# Side-chain substitutions in a nanobody against a bacterial SnoaL-like protein

A binding site made largely of loops poses an awkward chemical problem. Its hydrophobic side chains lie among charged residues and exposed backbone, so a binder must cover the nonpolar surface without stranding polar groups away from water. The site considered here, on a bacterial SnoaL-like domain-containing protein, is of this kind.

The target sequence is: MTDLNTIAQNYITAWNEGDADRRQALLEATFTEDVSYRDPIMQGDGHDGVAALIDGVQQRFAGFRFSLKGKPDGFADTIRFSWNLGPEGTESVIEGTDIGVIENGRLKSVTGFLDKVPAQ

The starting nanobody sequence is: EVQLVESGGGLVQPGGSLTLSCAASGFTFRILFEAWYRQAPGKKRELVAGILVDGRLHYDDSVKGRFTISRDNAKNSVYLQMNSLRAEDTAVYYCARLYWRGGRDFFAVWGQGTLVTVSS

Computed backbone of the complex, before any changes:
Amino acid sequence: MTDLNTIAQNYITAWNEGDADRRQALLEATFTEDVSYRDPIMQGDGHDGVAALIDGVQQRFAGFRFSLKGKPDGFADTIRFSWNLGPEGTESVIEGTDIGVIENGRLKSVTGFLDKVPAQ
Amino acid sequence: EVQLVESGGGLVQPGGSLTLSCAASGFTFRILFEAWYRQAPGKKRELVAGILVDGRLHYDDSVKGRFTISRDNAKNSVYLQMNSLRAEDTAVYYCARLYWRGGRDFFAVWGQGTLVTVSS
């Protein structure tokens, strides 16, 4: 399976899911059991580690939602996609780009970068 | 430390109006988002209205045209003018601020809440 749009959308859906049980199902479908997530602020391993990261972001950014920015691209087992974070229907407050490694249709690793942070 | 205190809640008839106030005190940081959230019994907390760092306003679709958020910088206060109130607006209303402390350090501060009851 190589549909990069589906992989990126499933990732975004997992990050937006607030219900713990539904989120767990999305994590199992989207990430390998040994997934590694790293960005400049946070890191986490496995489904439990990623779940904790998502919960923390949802608490700090209550009412904000992630959305894809543009179209994902990639080559071989590598995917790159960009995203927005902000209140739904409003211009983004934070933007970023993630680089993932795909294993059997699921993300085995994700490395994140922040492209837009709040202005001073 | 920053504290937020809501006031102005109470019992009001359908079609009535209330003004909620949120006074902030203590040392503060760069404000990225200041907002009103509400939580009805048995429901999740939802974003009602907000002011982004660049001054743009956000409203949930269910309150557009009825609620107005505003800020008075001199009083370090944020207000929610609620008009044409309906029974479904009954909830505890919370003010919140999303701060940026520098670098990649984001954190949220919440008030204790003020109850609004819309009942005939």
């Amino acid at each position: 399976m190589t549909d990069l749009n589906t992989i990126a959308q499933n990732y975004i859906t997992a990050w937006n899911e607030g219900d713990a049980d539904r989120r767990q199902a999305l994590l199992e479908a989207t990430f390998t059991e040994d997934v590694s997530y790293r960005d400049p602020i946070m890191q986490g391993d496995g489904h439990d580690g990623v779940a904790a990261l998502i919960d923390g972001v949802q608490q700090r950014f209550a009412g904000f939602r992630f959305s894809l920015k543009g179209k994902p691209d990639g080559f071989a087992d590598t995917i790159r996609f960009s995203w927005n974070l902000g209140p739904e229907g409003t211009e983004s407050v934070i933007e970023g780009t993630d680089i993932g490694v795909i294993e059997n249709g699921r993300l085995k690793s994700v490395t994140g970068f922040l492209d837009k942070v709040p202005a001073q | 430390e920053v504290q937020l205190v809501e006031s102005g809640g109470g019992l009001v008839q359908p079609g009535g109006s209330l003004t909620l106030s949120c006074a902030a005190s203590g040392f503060t940081f760069r404000i990225l988002f200041e907002a009103w959230y509400r939580q009805a019994p048995g429901k999740k907390r939802e974003l009602v209205a907000g002011i982004l760092v660049d001054g743009r306003l956000h409203y949930d679709d269910s309150v557009k045209g009825r609620f107005t958020i505003s800020r008075d910088n001199a009083k370090n206060s944020v207000y929610l003018q609620m008009n044409s109130l309906r029974a479904e607006d009954t909830a505890v209303y919370y003010c919140a601020r999303l701060y940026w402390r520098g670098g990649r350090d984001f954190f949220a501060v919440w008030g204790q809440g003020t109850l609004v009851t819309v009942s005939s």

All contacts and outcomes derive from computed structures, assessed at the interface, rather than from measurement. Each trial alters the incumbent, the best design so far, and is compared with it. Residues are numbered sequentially along each chain.

## H58Y

In CDR2, binder His58 rests against target Pro87 and hydrogen-bonds to target Thr90. With tyrosine in its place, predicted affinity is essentially unchanged, and histidine stays. The new ring lies against both target residues without the hydrogen bond, so added packing may offset the lost polar contact.

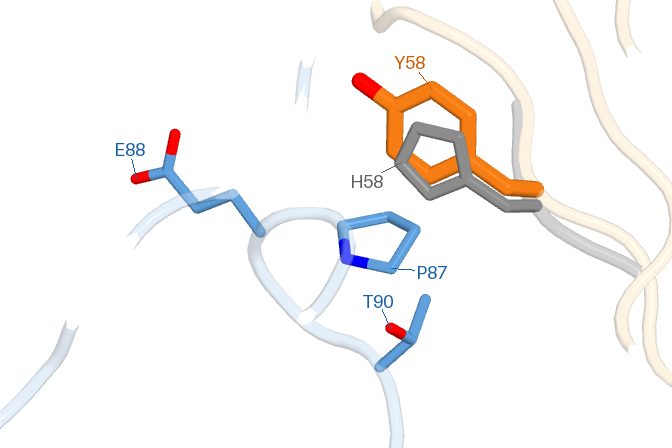
H58Y beside target Pro87, Glu88 and Thr90, with the old side chain gray, the new one orange and target residues blue. In every panel, a dashed line is a polar contact in that particular model; the description keeps to bonds found in a majority of the models.

## L98W

Binder Leu98, in CDR3, contacts target Phe61 and Phe64. Replacing it with tryptophan gives a variant that ranks far lower and cannot be placed reliably on the target. The indole is probably too large for the space, and leucine is retained.

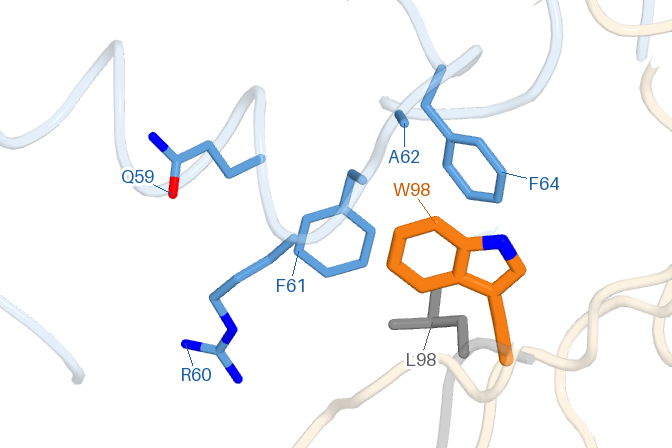
L98W with target Phe61, Phe64 and their neighbours.

## R30K

Lysine replaces binder Arg30, a CDR1 residue that hydrogen-bonds to the backbone of target Ala119 and Gln120 and leans on the latter. Computed binding holds steady, and arginine remains. Lysine preserves the packing and the bond to target Ala119, suggesting that another long, cationic donor can do much the same job.

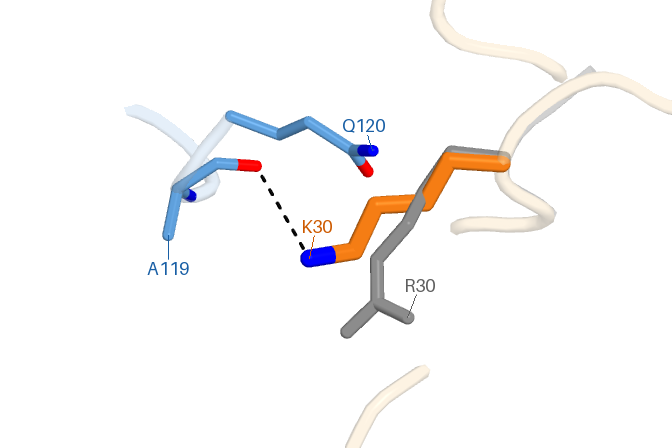
R30K beside target Ala119 and Gln120.

## L98E

This trial puts glutamate where binder Leu98 meets target Phe61 and Phe64. Predicted affinity is far lower, and the substitution is dropped. No dependable binding geometry emerges, plausibly because a carboxylate would have to shed water beside aromatic rings that offer little compensation.

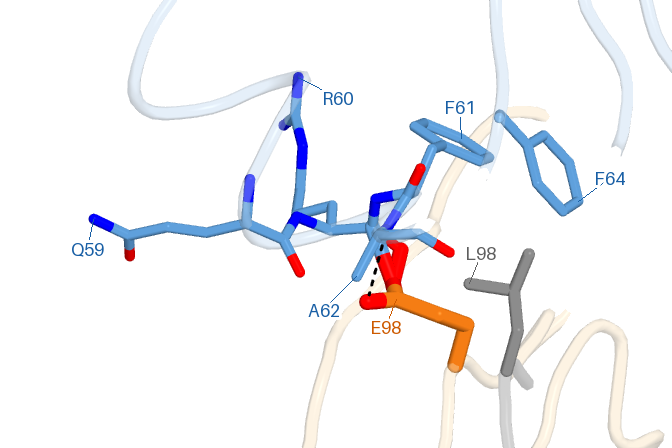
L98E with target Phe61, Ala62 and Phe64.

## H58K + R104I

Binder His58, which contacts target Pro87 and Thr90, becomes lysine, while CDR3 Arg104, which lies against target Pro40, Ile41 and Leu114, becomes isoleucine. The pair ranks far lower and is set aside. The modelled complex is too uncertain to reveal new contacts, and neither substitution can be blamed individually.

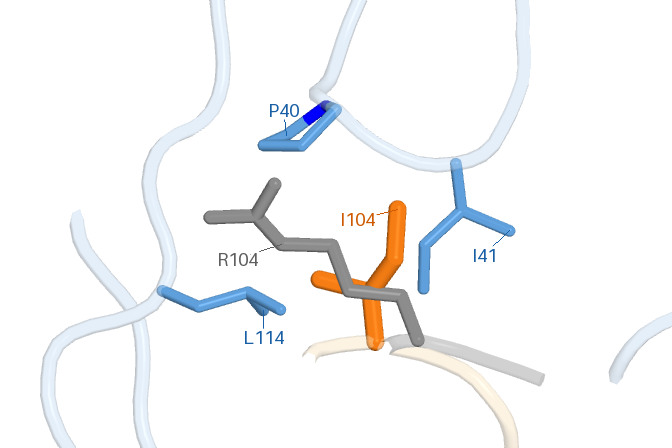
R104I near target Pro40, Ile41 and Leu114.

## L52I

Binder Leu52, in CDR2, sits against target Pro87 and Thr90. With isoleucine here, computed binding goes up sharply, and this variant becomes the incumbent.

The nanobody shifts, and its Ile52 now meets target Val93. Binder Arg30 moves a hydrogen bond from the backbone of target Ala119 to that of Pro118, binder Leu32 trades target Pro118 for Val117, and binder Val53 reaches target Pro118. Binder Asp54 also escapes the like charge of target Glu91. Since the substitution only moves a branch nearer the backbone, the benefit probably arises from this wider rearrangement.

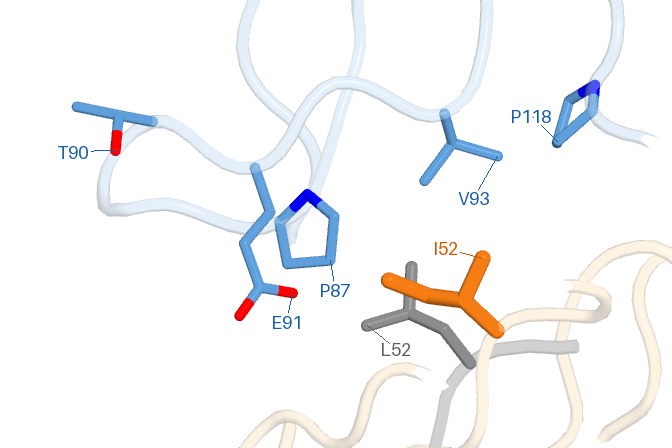
L52I among target Pro87, Thr90, Glu91, Val93 and Pro118.

## H58D + F106L

Aspartate replaces binder His58 beside target Pro87, and leucine replaces CDR3 Phe106, which spans target Phe61, Ile94, Leu114 and Val117. Predicted affinity is much lower, so the incumbent stands. No trustworthy complex is obtained. Removing a ring from that hydrophobic cluster could be responsible, but so could the added negative charge.

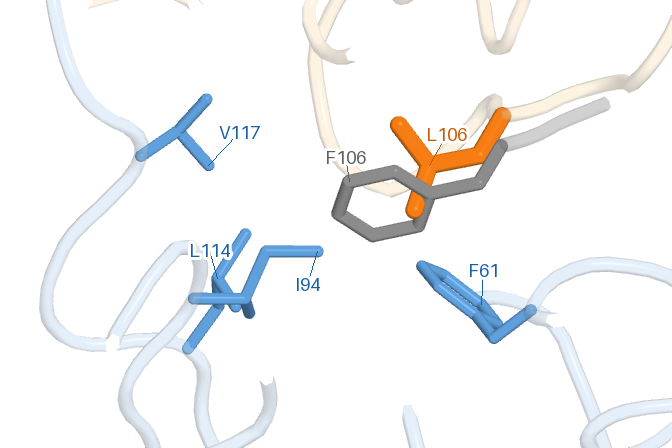
F106L, overlaid on the earlier design's pose, with target Phe61, Ile94, Leu114 and Val117.

## A108I

Binder Ala108, in CDR3, only grazes target Arg60. Isoleucine at this position ranks higher and is carried forward. The larger side chain settles against that arginine, and binder Val53 gains contact with target Ala119. Arginine has a hydrocarbon stem beneath its charged tip, which may explain why a nonpolar neighbour suits it.

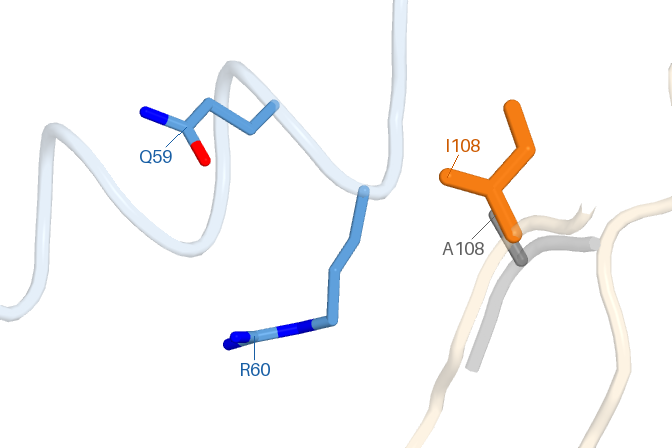
A108I beside target Gln59 and Arg60.

## W100Q + R104L

In the incumbent's CDR3, Trp100 rests on target Val117, while Arg104 now only brushes target Ile41. They become glutamine and leucine, respectively. Predicted affinity is higher, and both substitutions enter the incumbent.

Binder Leu104 nestles against target Ile41 and Leu114, whereas binder Gln100 scarcely reaches target Val117 and Pro118. Changes elsewhere are mixed: binder Leu47 gains contact with target Gly63, but binder Phe106 loses a backbone hydrogen bond to target Arg60. A better hydrophobic match at binder position 104 is plausible, although the gain belongs to the pair.

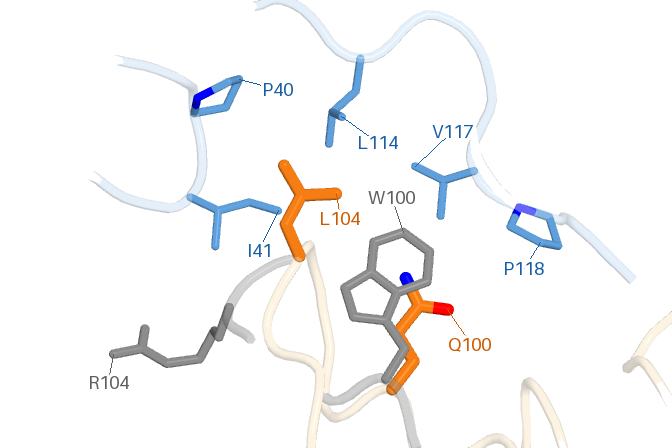
W100Q + R104L, with the old binder overlaid on the new pose, near target Ile41, Leu114, Val117 and Pro118.

## R56S + I108F

Binder Arg56, in CDR2, hydrogen-bonds to the backbone of target Glu91 and Ser92, close to the like charge of target Lys116. It becomes serine, while binder Ile108, against target Arg60, becomes phenylalanine. Computed binding goes down, and neither is kept. The ring reaches target Arg60, Phe61 and Ala62, but serine hardly meets target Glu91. The lost hydrogen bonds may outweigh the extra packing, though the effects cannot be separated.

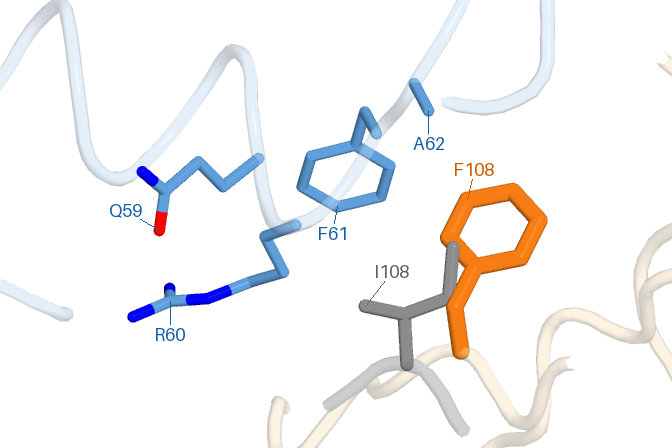
I108F with target Gln59, Arg60, Phe61 and Ala62.

## F33I

Binder Phe33, in CDR1, bridges target Phe64 and Pro87. The isoleucine variant ranks far lower and is discarded. Its side chain reaches only target Phe64, and binder Arg30 loses its bond to target Pro118. The breadth of the ring appears necessary to engage both target loops.

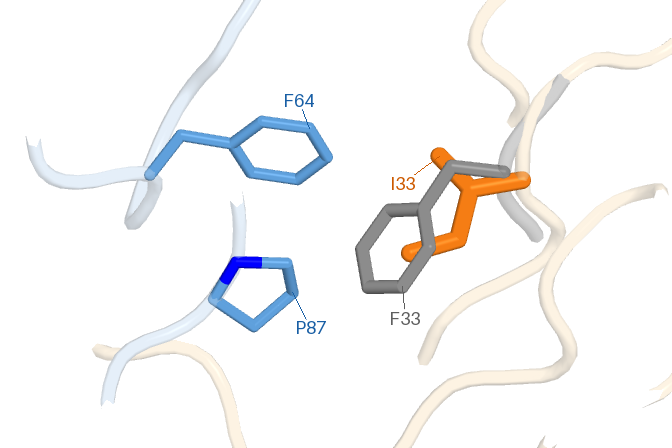
F33I beside target Phe64 and Pro87.

## H58Y in the current incumbent

Tyrosine again replaces binder His58, which lies on target Pro87 and bonds to target Thr90. Predicted affinity is about the same, leaving histidine in place. Packing once more seems to compensate for the hydrogen bond, even though binder Ile52 loses touch with target Val93.

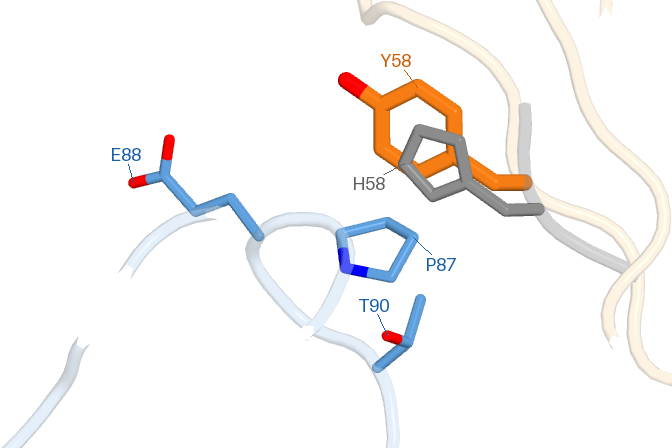
H58Y near target Pro87, Glu88 and Thr90.

## L104Y

Binder Leu104, against target Ile41 and Leu114, becomes tyrosine. The variant ranks level with the incumbent, which is retained. Tyrosine keeps those partners and adds target Pro40 and Val117. The contacts do not explain why this wider coverage brings no gain.

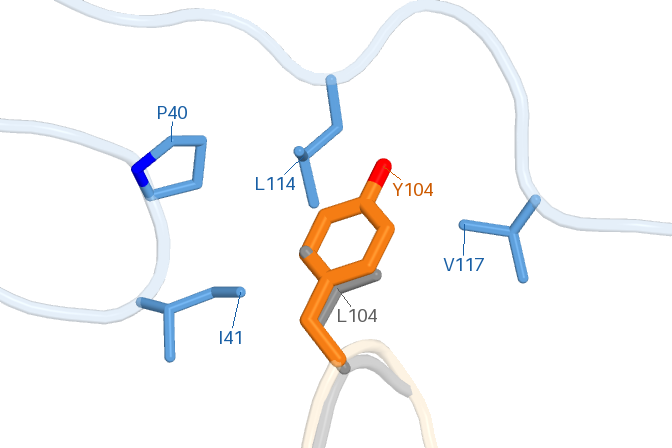
L104Y among target Pro40, Ile41, Leu114 and Val117.

## I52L

Binder Ile52, now touching target Thr90 and Val93, reverts to leucine. Computed binding hardly moves, and isoleucine stays. Leucine returns to target Pro87 and Thr90, and binder Asp54 again approaches target Glu91. The earlier advantage of isoleucine thus seems to depend on context, perhaps because the altered CDR3 now helps seat the nanobody.

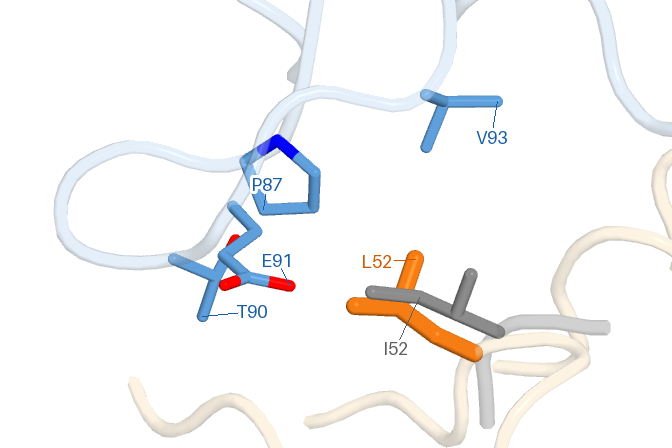
I52L with target Pro87, Thr90, Glu91 and Val93.

## G103L

Binder Gly103, in CDR3, has no consistent partner on the target. Leucine leaves predicted affinity about where it is and is not adopted. It merely skims target Val117 and Gln120, probably burying too little surface to matter, while binder Leu104 exchanges target Leu114 for Pro40.

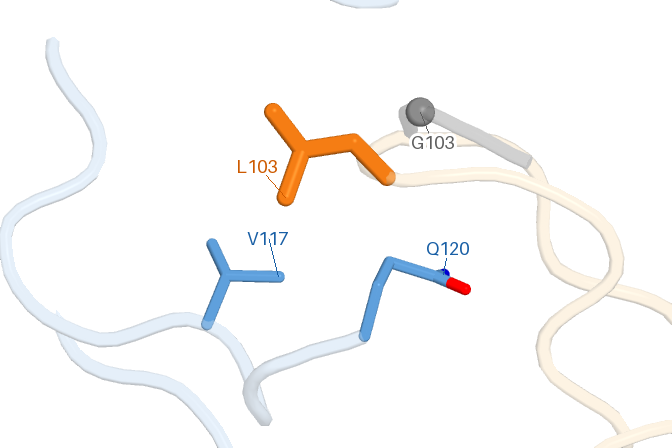
G103L near target Val117 and Gln120.

## L98F

Phenylalanine replaces binder Leu98 against target Phe61 and Phe64. Computed binding goes down steeply, and leucine remains. The ring touches the same partners, but binder Ile52 loses target Val93 and binder His58 loses its bond to target Thr90. A bulkier, more rigid side chain may therefore unseat CDR2.

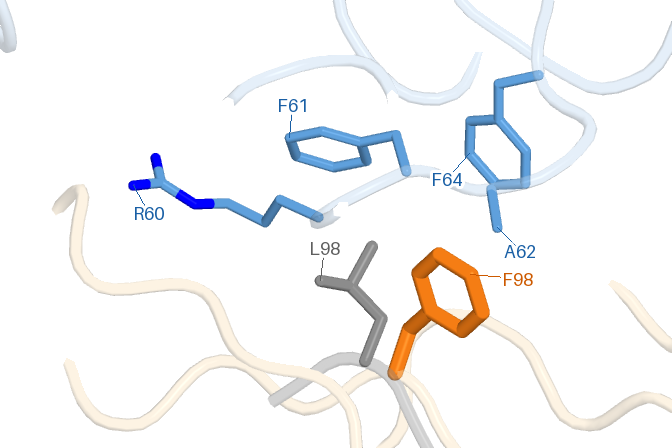
L98F with target Arg60, Phe61, Ala62 and Phe64.

## I52L + L104A

Binder Ile52, against target Thr90 and Val93, becomes leucine, and binder Leu104, against target Ile41 and Leu114, becomes alanine. The pair ranks lower, leaving the incumbent unchanged. Leucine meets target Pro87 and Thr90, alanine reaches only target Ile41, and binder Arg56 loses its bonds to the target backbone. Because I52L alone is neutral in this background, shortening binder residue 104 is the likelier cause.

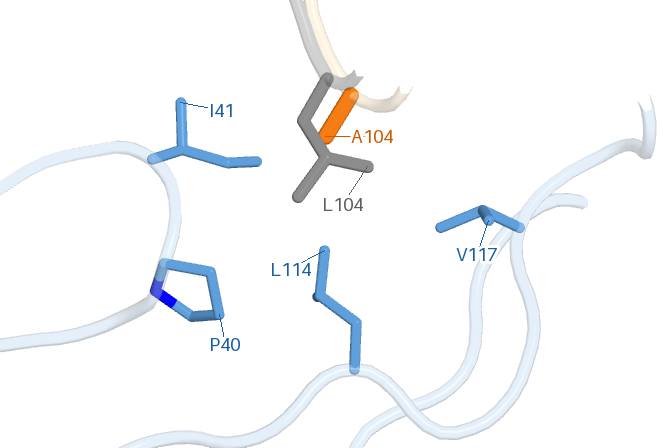
L104A among target Pro40, Ile41, Leu114 and Val117.

## L52I + W100Q + R104L + A108I

The best design overall carries these substitutions, ranks far higher than the start and has a confidently predicted interface.

Its sequence is: EVQLVESGGGLVQPGGSLTLSCAASGFTFRILFEAWYRQAPGKKRELVAGIIVDGRLHYDDSVKGRFTISRDNAKNSVYLQMNSLRAEDTAVYYCARLYQRGGLDFFIVWGQGTLVTVSS

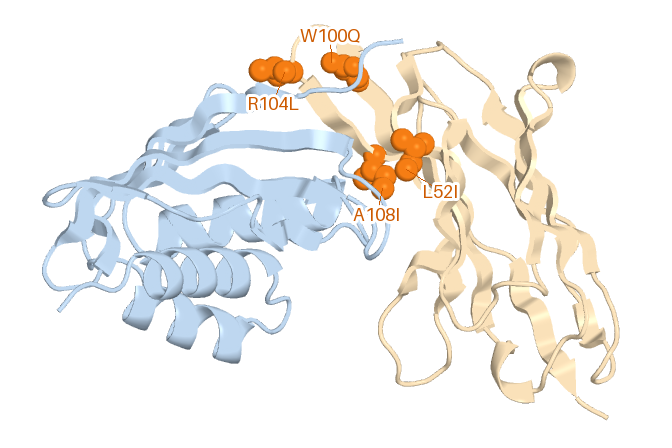
The whole complex, with the target pale blue, the binder pale orange and side chains that differ from the start as orange spheres.

The predictions favor a closely fitted hydrophobic core around target Phe61 and Phe64. On the binder, this means leucine at 98, phenylalanine at 33 and, on less direct evidence, phenylalanine at 106. Beside that core, they favor isoleucine at binder position 108 against target Arg60, and leucine or tyrosine at binder position 104 to reach target Ile41 and Leu114. Binder Ile52 matches or outranks leucine, depending on background.

Around the rim, long hydrogen-bond donors appear to suit the target's backbone: arginine or lysine at binder position 30, and probably arginine at 56. Binder position 58 accepts histidine or tyrosine. The predictions argue most clearly against aromatic bulk or negative charge at binder position 98 and against losing the ring at 33. Charged residues at 58 and alanine at 104 are also suspect, although they appear only in paired substitutions.